# Side-Chain Changes in a Nanobody Facing a Bacillales N-Acetyltransferase Domain

## The chemical problem of the site

The target was an N-acetyltransferase domain-containing protein from Bacillales. Enzymes of this family typically transfer an acetyl group from acetyl-coenzyme A to an amine.

Target sequence: MEYHFVTKLSESQIEQLEKMFQVEWWTKGREFGDIKMMIENSDTIIGCCDPSNNELIGFTRVLTDYVYKAFIFDVIVKEPYRGKNLGRVLIDFVLETPSLQKVKHFELYCLPEMVSFYKKWDFSEELGELTFMRKVRK

The binder was a nanobody, a single antibody domain that contacts its target mainly through three loops, CDR1 to CDR3.

Starting nanobody sequence: QVQLVEYGGGSVQAGGYLRLSCVASGSTSGIVYMGWYRQAPGKERELVASILQDGSTDYADSVKGRFTISRDNAKNTVYLQMNSLKPEDTAVYYCAAFSVSRDSRTYWGQGTQVTVSS

Co-folded model of the target and the binder:
């Protein structure tokens, strides 16, 4: 089945995205206004829609400088469409996006059980001599 | 399989214009976006313009305002209107199509030469 892709979301699709976020533990609680700001400040967004009704069924977003780094965030597939390669299609789309072809490193966070999935594109947990550090604002 | 054939390359003087077209054939229903890349001698291939299924476009900064990409879905054809051509636009221009099917992949045309003389 063909998918329909968008790089801008309608107001209705942002509402649909808000509902999708409530299902996932790392995005649960995101509110509509903050989601709009998030989209506006993401360098690339990719929405995947059901071609029969334009319903949003998959999403991801990228923050990038277009040269050295691209960070892939919020890879989400609506539950009825999971296990059908849609997650793969979203990652393929990101990596094949024309404006990202100069990017040296693609980076993401994933659950431990998803590591083998991302290794299909040669993502690796190995950072060489680097360590990841996070500051949590109180 | 998707086959891409470019048309419309050639030589023009600076300030001139050309219109490229790229015709897709084969299993075209899975094409998500099409675009144009160019490669000058000794340089890396670079994006020129792309167009998504929904008509959304993206352009390299170096061509914004001068080049326009468009698509005719009925003919499986993408066009690149190149206005105000400069010598630095001289390159081989390649059509590309990203197709989602059983195997997601990008297909490439053979390329067409564009030469802009001063």
């Amino acid at each position: 089945m063909e998918y329909h892709f968008v790089t801008k979301l309608s107001e209705s699709q942002i509402e649909q995205l808000e509902k999708m976020f409530q299902v996932e533990w790392w995005t649960k609680g995101r509110e509509f206004g903050d989601i709009k700001m998030m989209i506006e400040n993401s360098d690339t967004i990719i929405g995947c829609c059901d071609p029969s009704n334009n319903e949003l069924i998959g999403f991801t977003r990228v923050l990038t400088d277009y040269v050295y780094k691209a960070f892939i965030f919020d890879v989400i597939v609506k539950e009825p469409y999971r296990g059908k390669n849609l997650g793969r299609v979203l990652i393929d789309f990101v990596l094949e996006t024309p404006s990202l072809q100069k990017v040296k490193h693609f980076e993401l966070y994933c659950l431990p059980e998803m590591v083998s999935f991302y290794k299909k594109w040669d993502f690796s947990e190995e950072l060489g001599e680097l360590t990841f550090m996070r500051k949590v604002r109180k | 399989q998707v086959q891409l054939v470019e048309y419309g390359g050639g030589s023009v003087q600076a300030g001139g214009y050309l219109r490229l077209s790229c015709v897709a054939s084969g299993s075209t229903s899975g094409i998500v976006y099409m675009g144009w890349y160019r490669q000058a001698p000794g340089k890396e291939r670079e994006l020129v313009a792309s167009i998504l299924q929904d008509g959304s476009t993206d352009y390299a900064d170096s061509v914004k305002g001068r080049f326009t990409i468009s698509r005719d879905n009925a003919k499986n054809t993408v066009y690149l209107q190149m206005n105000s051509l400069k010598p630095e636009d001289t390159a081989v221009y390649y059509c590309a199509a990203f197709s989602v099917s059983r195997d997601s992949r990008t297909y490439w045309g053979q390329g067409t030469q564009v030469t802009v003389s001063s």

Residues are numbered sequentially along each chain, not by an antibody numbering scheme.

The site posed a mixed problem. The target's Phe5 and Val6, on a strand, and Val89 and Phe93, on a helix, offered greasy surface, extended by Pro98 in a neighbouring loop. The same helix also carried the acidic residues Asp92 and Glu96. A binder therefore had to cover hydrophobic surface without leaving charged and polar groups unsatisfied.

In the starting design, CDR1 supplied Val32 and Tyr33, CDR2 supplied Leu52, Gln53 and Asp54, and CDR3 supplied Phe98, Ser104 and Thr106. Each design below is compared with the parent, the best design up to that point. Structures and changes in binding alike were computed by a structure-prediction model; none was measured in the laboratory.

## Ser29 to Asn

Ser29 to Asn was predicted to make binding no different, and the parent was kept. Ser29, in CDR1, only grazed the target's Glu2. Asn29 made a fuller contact with the same residue. One more contact at the rim, with no charge to pair with the glutamate, was probably worth little.

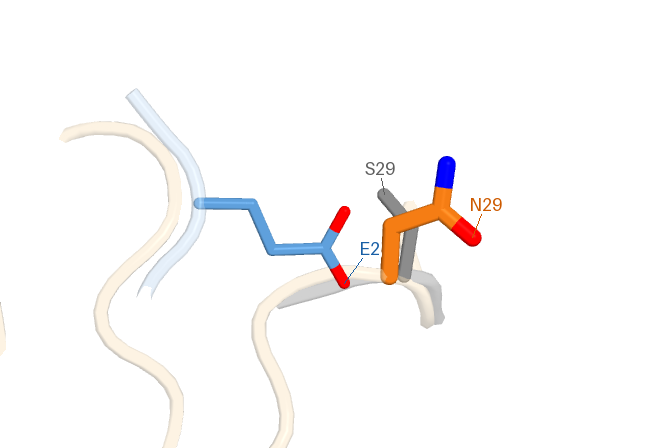
Close-up of Ser29 to Asn near the target's Glu2, with the old side chain in gray, the new one in orange and the target in blue. In every panel, a dashed line is a polar contact in that particular model; only those that persist from model to model count as bonds in the text.

## Val32 to Trp with Thr106 to Arg

The design carrying Val32 to Trp and Thr106 to Arg, modelled in complex with the target, was seemingly a weaker binder, and the parent stood. In the parent, Val32 of CDR1 touched the target's Phe5 and Phe93, while Thr106 of CDR3 hydrogen-bonded to Glu96. No trustworthy pose came back for the new pair, so their contacts are unknown. Tryptophan may have been too bulky for valine's place, but the two changes were not separated.

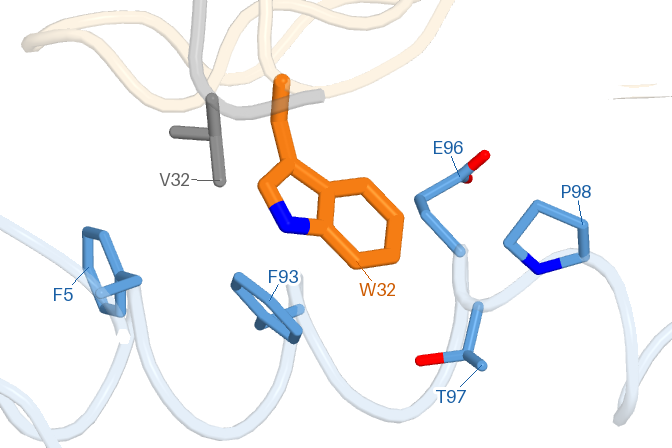
Close-up of Val32 to Trp, with the target's Phe5, Phe93, Glu96, Thr97 and Pro98.

## Ser29 to Asn with Val32 to Phe

The next design joined Ser29 to Asn with Val32 to Phe. It was expected to hurt binding, and neither change was carried forward. Asn29 had made no difference alone, so suspicion falls on Phe32, although the two might have interacted. Val32 had rested against the target's Phe5 and Phe93. Phenylalanine is also hydrophobic, so greasiness was not what was lost; its larger size may have been the difficulty. The model did not place either new side chain reliably.

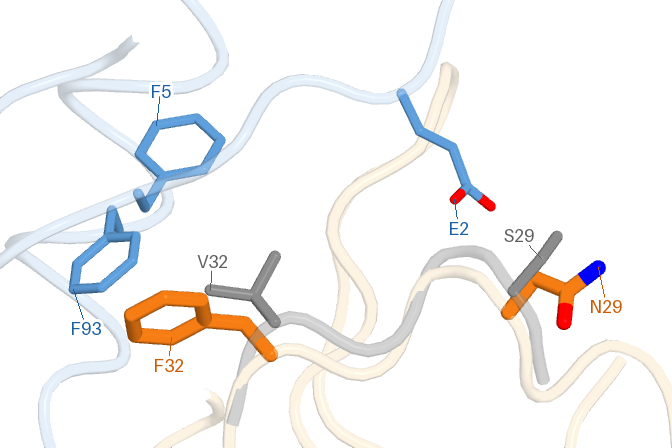
Close-up of Val32 to Phe and Ser29 to Asn, with the target's Glu2, Phe5 and Phe93.

## Phe98 to Gln

Consider Phe98 to Gln, a single change in CDR3 that was predicted to worsen binding; the parent was retained. Phe98 lay against the target's Asp92, Phe93 and Glu96. Glutamine is polar and has no aromatic ring, so it was probably a poorer partner for Phe93. The prediction gave no dependable view of what Gln98 touched instead.

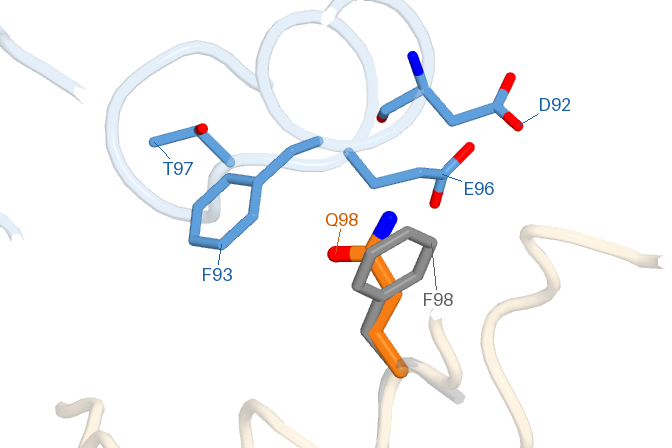
Close-up of Phe98 to Gln, laid onto the earlier design's pose, with the target's Asp92, Phe93, Glu96 and Thr97.

## Asp54 to Val

Asp54 to Val was predicted to make binding weaker, and Asp54 stayed. This CDR2 residue contacted the target's Val6, where a hydrophobic valine might have looked the better match. The prediction ran the other way, which suggests that the aspartate's charge or polarity mattered. The parent's listed contact does not show how, and the pose of Val54 was too uncertain to help.

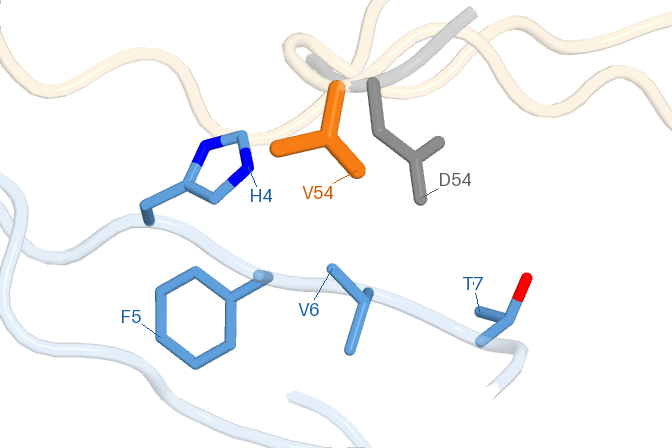
Close-up of Asp54 to Val, laid onto the earlier design's pose, with the target's His4, Phe5, Val6 and Thr7.

## Ser29 to Asp

The Ser29 to Asp design, modelled in complex with the target, was seemingly no different as a binder, and the parent was unchanged. Asp29 skimmed Glu2 just as Ser29 had. Two negative charges would ordinarily repel, but the contact was perhaps too marginal for that to count.

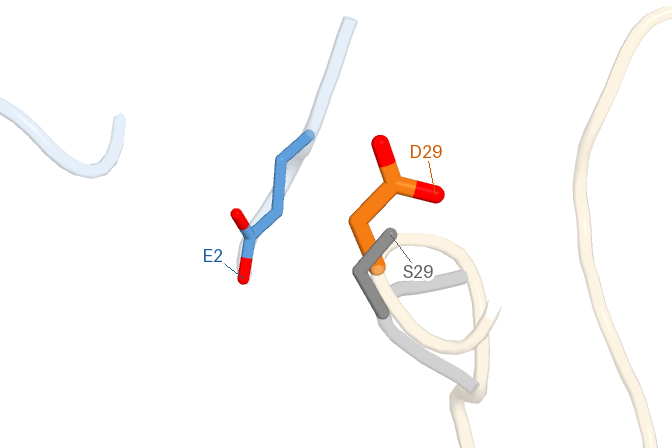
Close-up of Ser29 to Asp near the target's Glu2.

## Leu52 to Lys

Let us turn to Leu52 to Lys, in CDR2. It was predicted to hurt binding, and leucine was kept. Leu52 sat against the target's Val6, Thr7 and Phe93. None of these carries a negative charge to pair with lysine, so placing a charged group there was probably costly. The model offered no firm pose for Lys52.

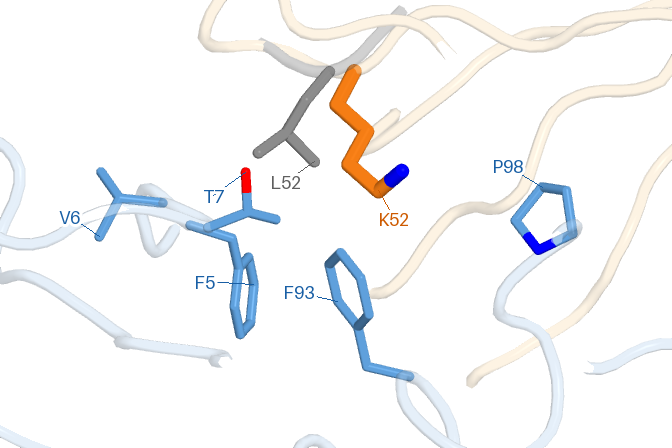
Close-up of Leu52 to Lys, with the target's Phe5, Val6, Thr7, Phe93 and Pro98.

## Tyr33 to Arg

Consider Tyr33 to Arg, in CDR1, which was predicted to improve binding; Arg33 was carried forward in a new parent. Tyr33 had touched the target's Phe93, Glu96 and Pro98, and its side chain had hydrogen-bonded to the backbone of Glu96. Arg33 kept the contacts with Phe93 and Pro98 and formed a salt bridge with Glu96. Gln53 also gained a hydrogen bond to the backbone of Tyr3, while Ser50 lost Pro98 and Thr106 lost its hydrogen bond to Glu96. Pairing opposite charges probably outweighed those losses.

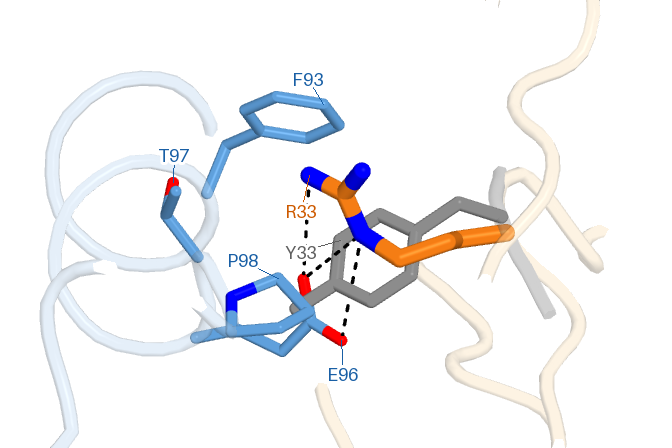
Close-up of Tyr33 to Arg, with the target's Phe93, Glu96, Thr97 and Pro98.

## Arg33 to Trp

Arg33 to Trp was predicted to make binding no different from the new parent, which kept its arginine. Trp33 still covered the target's Phe93 and Pro98 but gave up the salt bridge with Glu96. Around it, Thr106 regained its hydrogen bond to Glu96, Ser50 met Pro98 and Val100 met Phe5. Against that, Leu52 lost Phe5, Asp54 lost Val6 and Gln53 lost the backbone of Tyr3. A large aromatic surface may thus have made up for the missing charge pair.

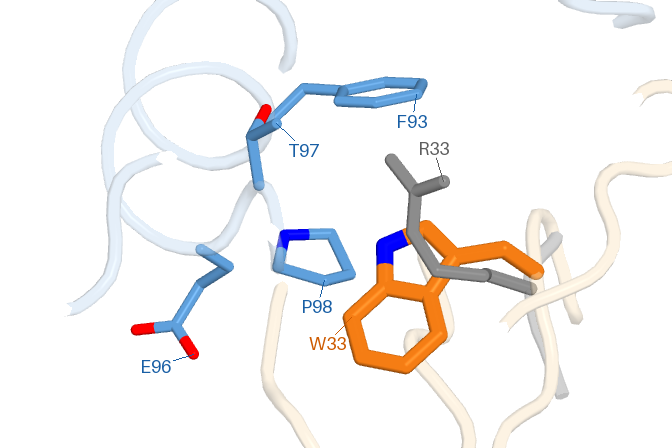
Close-up of Arg33 to Trp, with the target's Phe93, Glu96, Thr97 and Pro98.

## Arg102 to Asp with Ser104 to Leu

The design with Arg102 to Asp and Ser104 to Leu, both in CDR3, was seemingly a much weaker binder in the model, and it was set aside. In the parent, the backbone of Arg102 hydrogen-bonded to the target's Arg88, and the side chain of Ser104 hydrogen-bonded to Arg88 and Asp92. Leucine's side chain cannot form hydrogen bonds, which may account for part of the large loss. The share due to Asp102 is unknown, and no reliable pose was obtained.

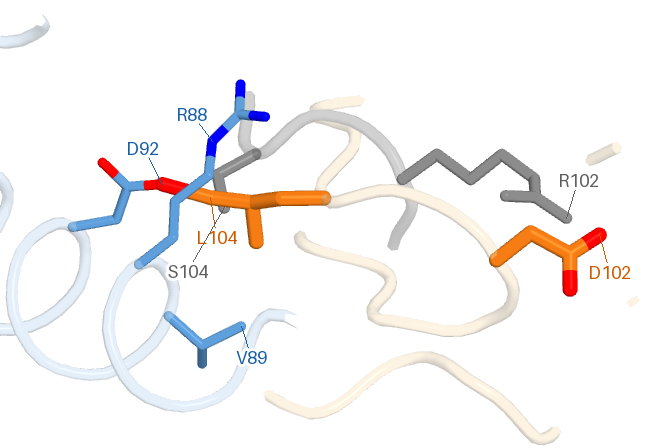
Close-up of Ser104 to Leu and Arg102 to Asp, with the target's Arg88, Val89 and Asp92.

## Arg33 to Trp with Leu52 to Phe

Here Arg33 to Trp returned, joined by Leu52 to Phe. Together they were predicted to help binding greatly, and both were carried into a new parent. Trp33 now touched only Pro98. Phe52 lay against Thr7, Phe93 and Pro98, where Leu52 had met Phe5, Val6 and Phe93. Asp54 gained a hydrogen bond to Thr7, Ser50 reached Pro98 and Val100 reached Phe5. Hydrogen bonds from Gln53 to the backbone of Tyr3 and from Ser104 to Arg88 were lost.

Trp33 alone had made no difference, so the gain seems to have needed Phe52, probably through its aromatic ring. Phe52 was not tried without Trp33, so the two may have worked together.

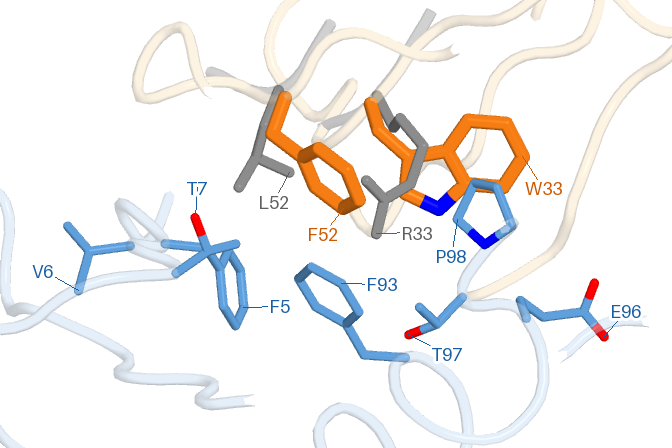
Close-up of Leu52 to Phe and Arg33 to Trp, with the target's Phe5, Val6, Thr7, Phe93, Glu96, Thr97 and Pro98.

## Ser29 to Trp with Gln53 to His

Consider Ser29 to Trp with Gln53 to His, which was predicted to worsen binding greatly; the parent was kept. Trp29 gained a fuller contact with the target's Glu2. His53, however, lost the hydrogen bond that Gln53 had made to the backbone of Phe5 and only brushed His4, while Asp54 came away from Val6. The missing hydrogen bond may have contributed, but the two changes cannot be told apart.

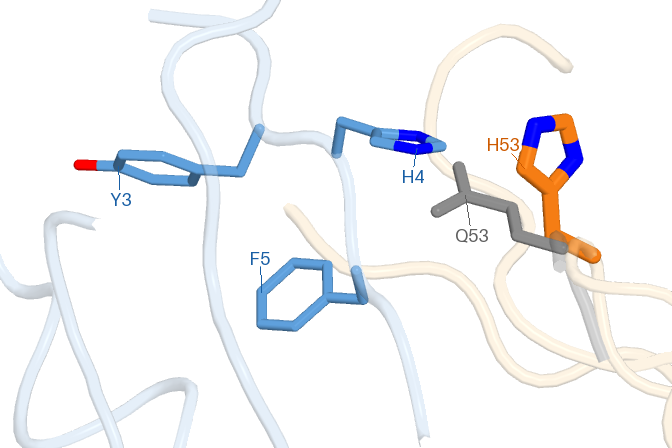
Close-up of Gln53 to His, with the target's Tyr3, His4 and Phe5.

## Ser29 to Val

Ser29 to Val was predicted to make binding no different, and serine remained. Val29 held no lasting contact with the target. Since Ser29 had only grazed Glu2, there was probably little to lose.

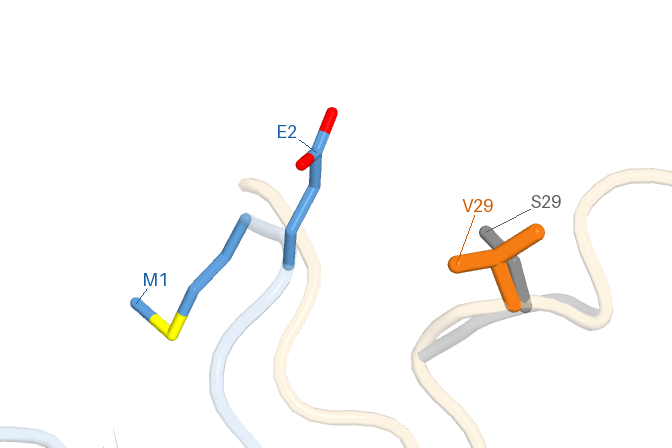
Close-up of Ser29 to Val, with the target's Met1 and Glu2.

## Gly30 to Lys with Gln53 to Asn

The design with Gly30 to Lys and Gln53 to Asn, modelled in complex with the target, was seemingly a weaker binder, and the parent remained. Lys30 touched Glu2 as faintly as Gly30 had. Asn53 lost the hydrogen bond to the backbone of Phe5 and settled on no steady partner; Ser104 also lost its hydrogen bond to Asp92. Asparagine's side chain is shorter than glutamine's and may not have reached, though the part played by Lys30 was not isolated.

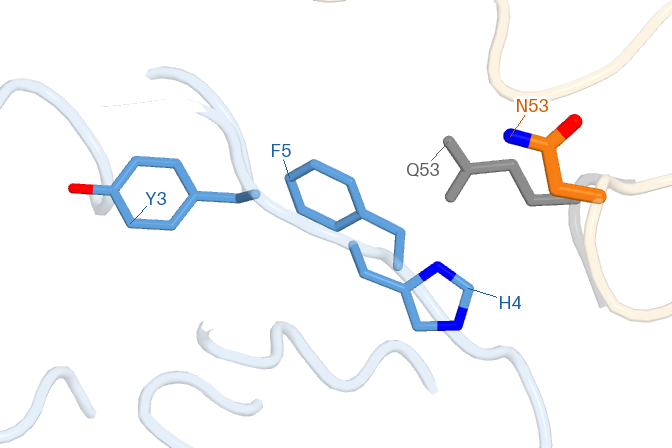
Close-up of Gln53 to Asn, with the target's Tyr3, His4 and Phe5.

## Val32 to Trp with Phe52 to Tyr

Last came Val32 to Trp with Phe52 to Tyr. The pair was predicted to hurt binding greatly, and neither was kept. Yet Trp32 retained Phe5 and Phe93 and added Val89, and Tyr52 held all three of Phe52's partners: Thr7, Phe93 and Pro98. The only listed loss was Val100's contact with Phe5. The contacts do not explain so large a drop, nor do they show which change was responsible.

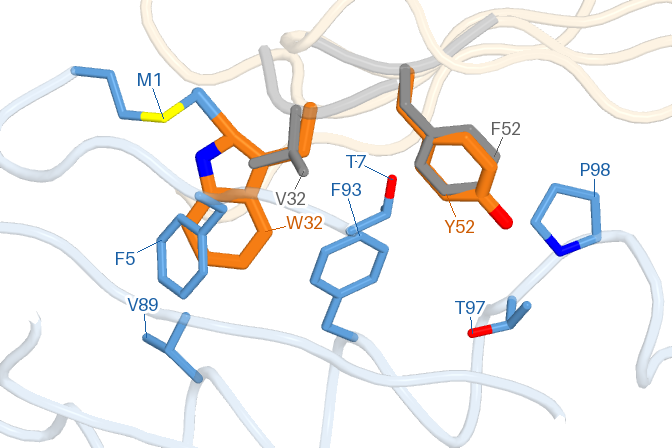
Close-up of Val32 to Trp and Phe52 to Tyr, with the target's Met1, Phe5, Thr7, Val89, Phe93, Thr97 and Pro98.

## The best design

The best design was the parent carrying Trp33 and Phe52, two changes from the starting nanobody. It was predicted to bind far more strongly than the start, with moderate confidence in its modelled interface.

Final nanobody sequence: QVQLVEYGGGSVQAGGYLRLSCVASGSTSGIVWMGWYRQAPGKERELVASIFQDGSTDYADSVKGRFTISRDNAKNTVYLQMNSLKPEDTAVYYCAAFSVSRDSRTYWGQGTQVTVSS

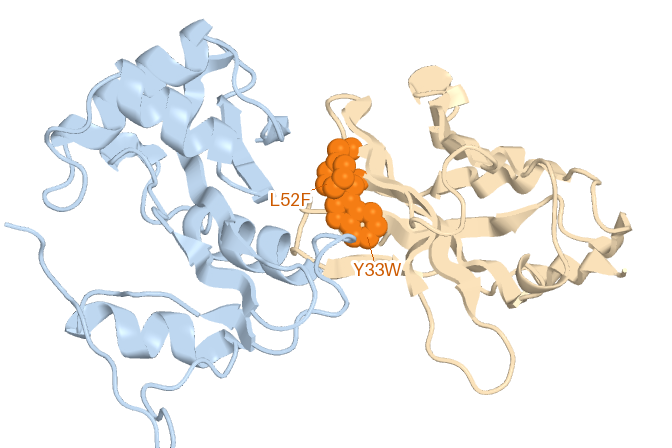
The whole final complex, with the target in pale blue, the binder in pale orange and the side chains that differ from the start shown as orange spheres.

## What this target wants from a binder

The predictions favor an aromatic, hydrophobic centre edged with selected polar contacts. At position 52, they favor phenylalanine against Thr7, Phe93 and Pro98, at least beside Trp33. Lysine there was unfavorable, and tyrosine appeared only in a losing pair. At position 33, arginine and tryptophan each looked better than tyrosine: one offers charge to Glu96, the other broad aromatic surface. Phe98 is best kept against Phe93.

At position 32, the predictions favor compact valine. Phenylalanine and tryptophan both fared worse, though always in company with another change.

Among the polar positions, Asp54 is worth keeping, since valine weakened predicted binding. Gln53 also appears useful for its hydrogen bond to the backbone of Phe5; histidine and asparagine both lost it, but each came with a second change. Ser104 and Thr106 offer hydrogen bonds to Asp92 and Glu96, and the evidence for keeping them is likewise from paired changes.

Position 29 is a poor place to seek gains: asparagine, aspartate and valine each left predicted binding alone. What the predictions advise against is charge without a partner at position 52, added bulk at position 32, and the loss of polar side chains that already hold the target.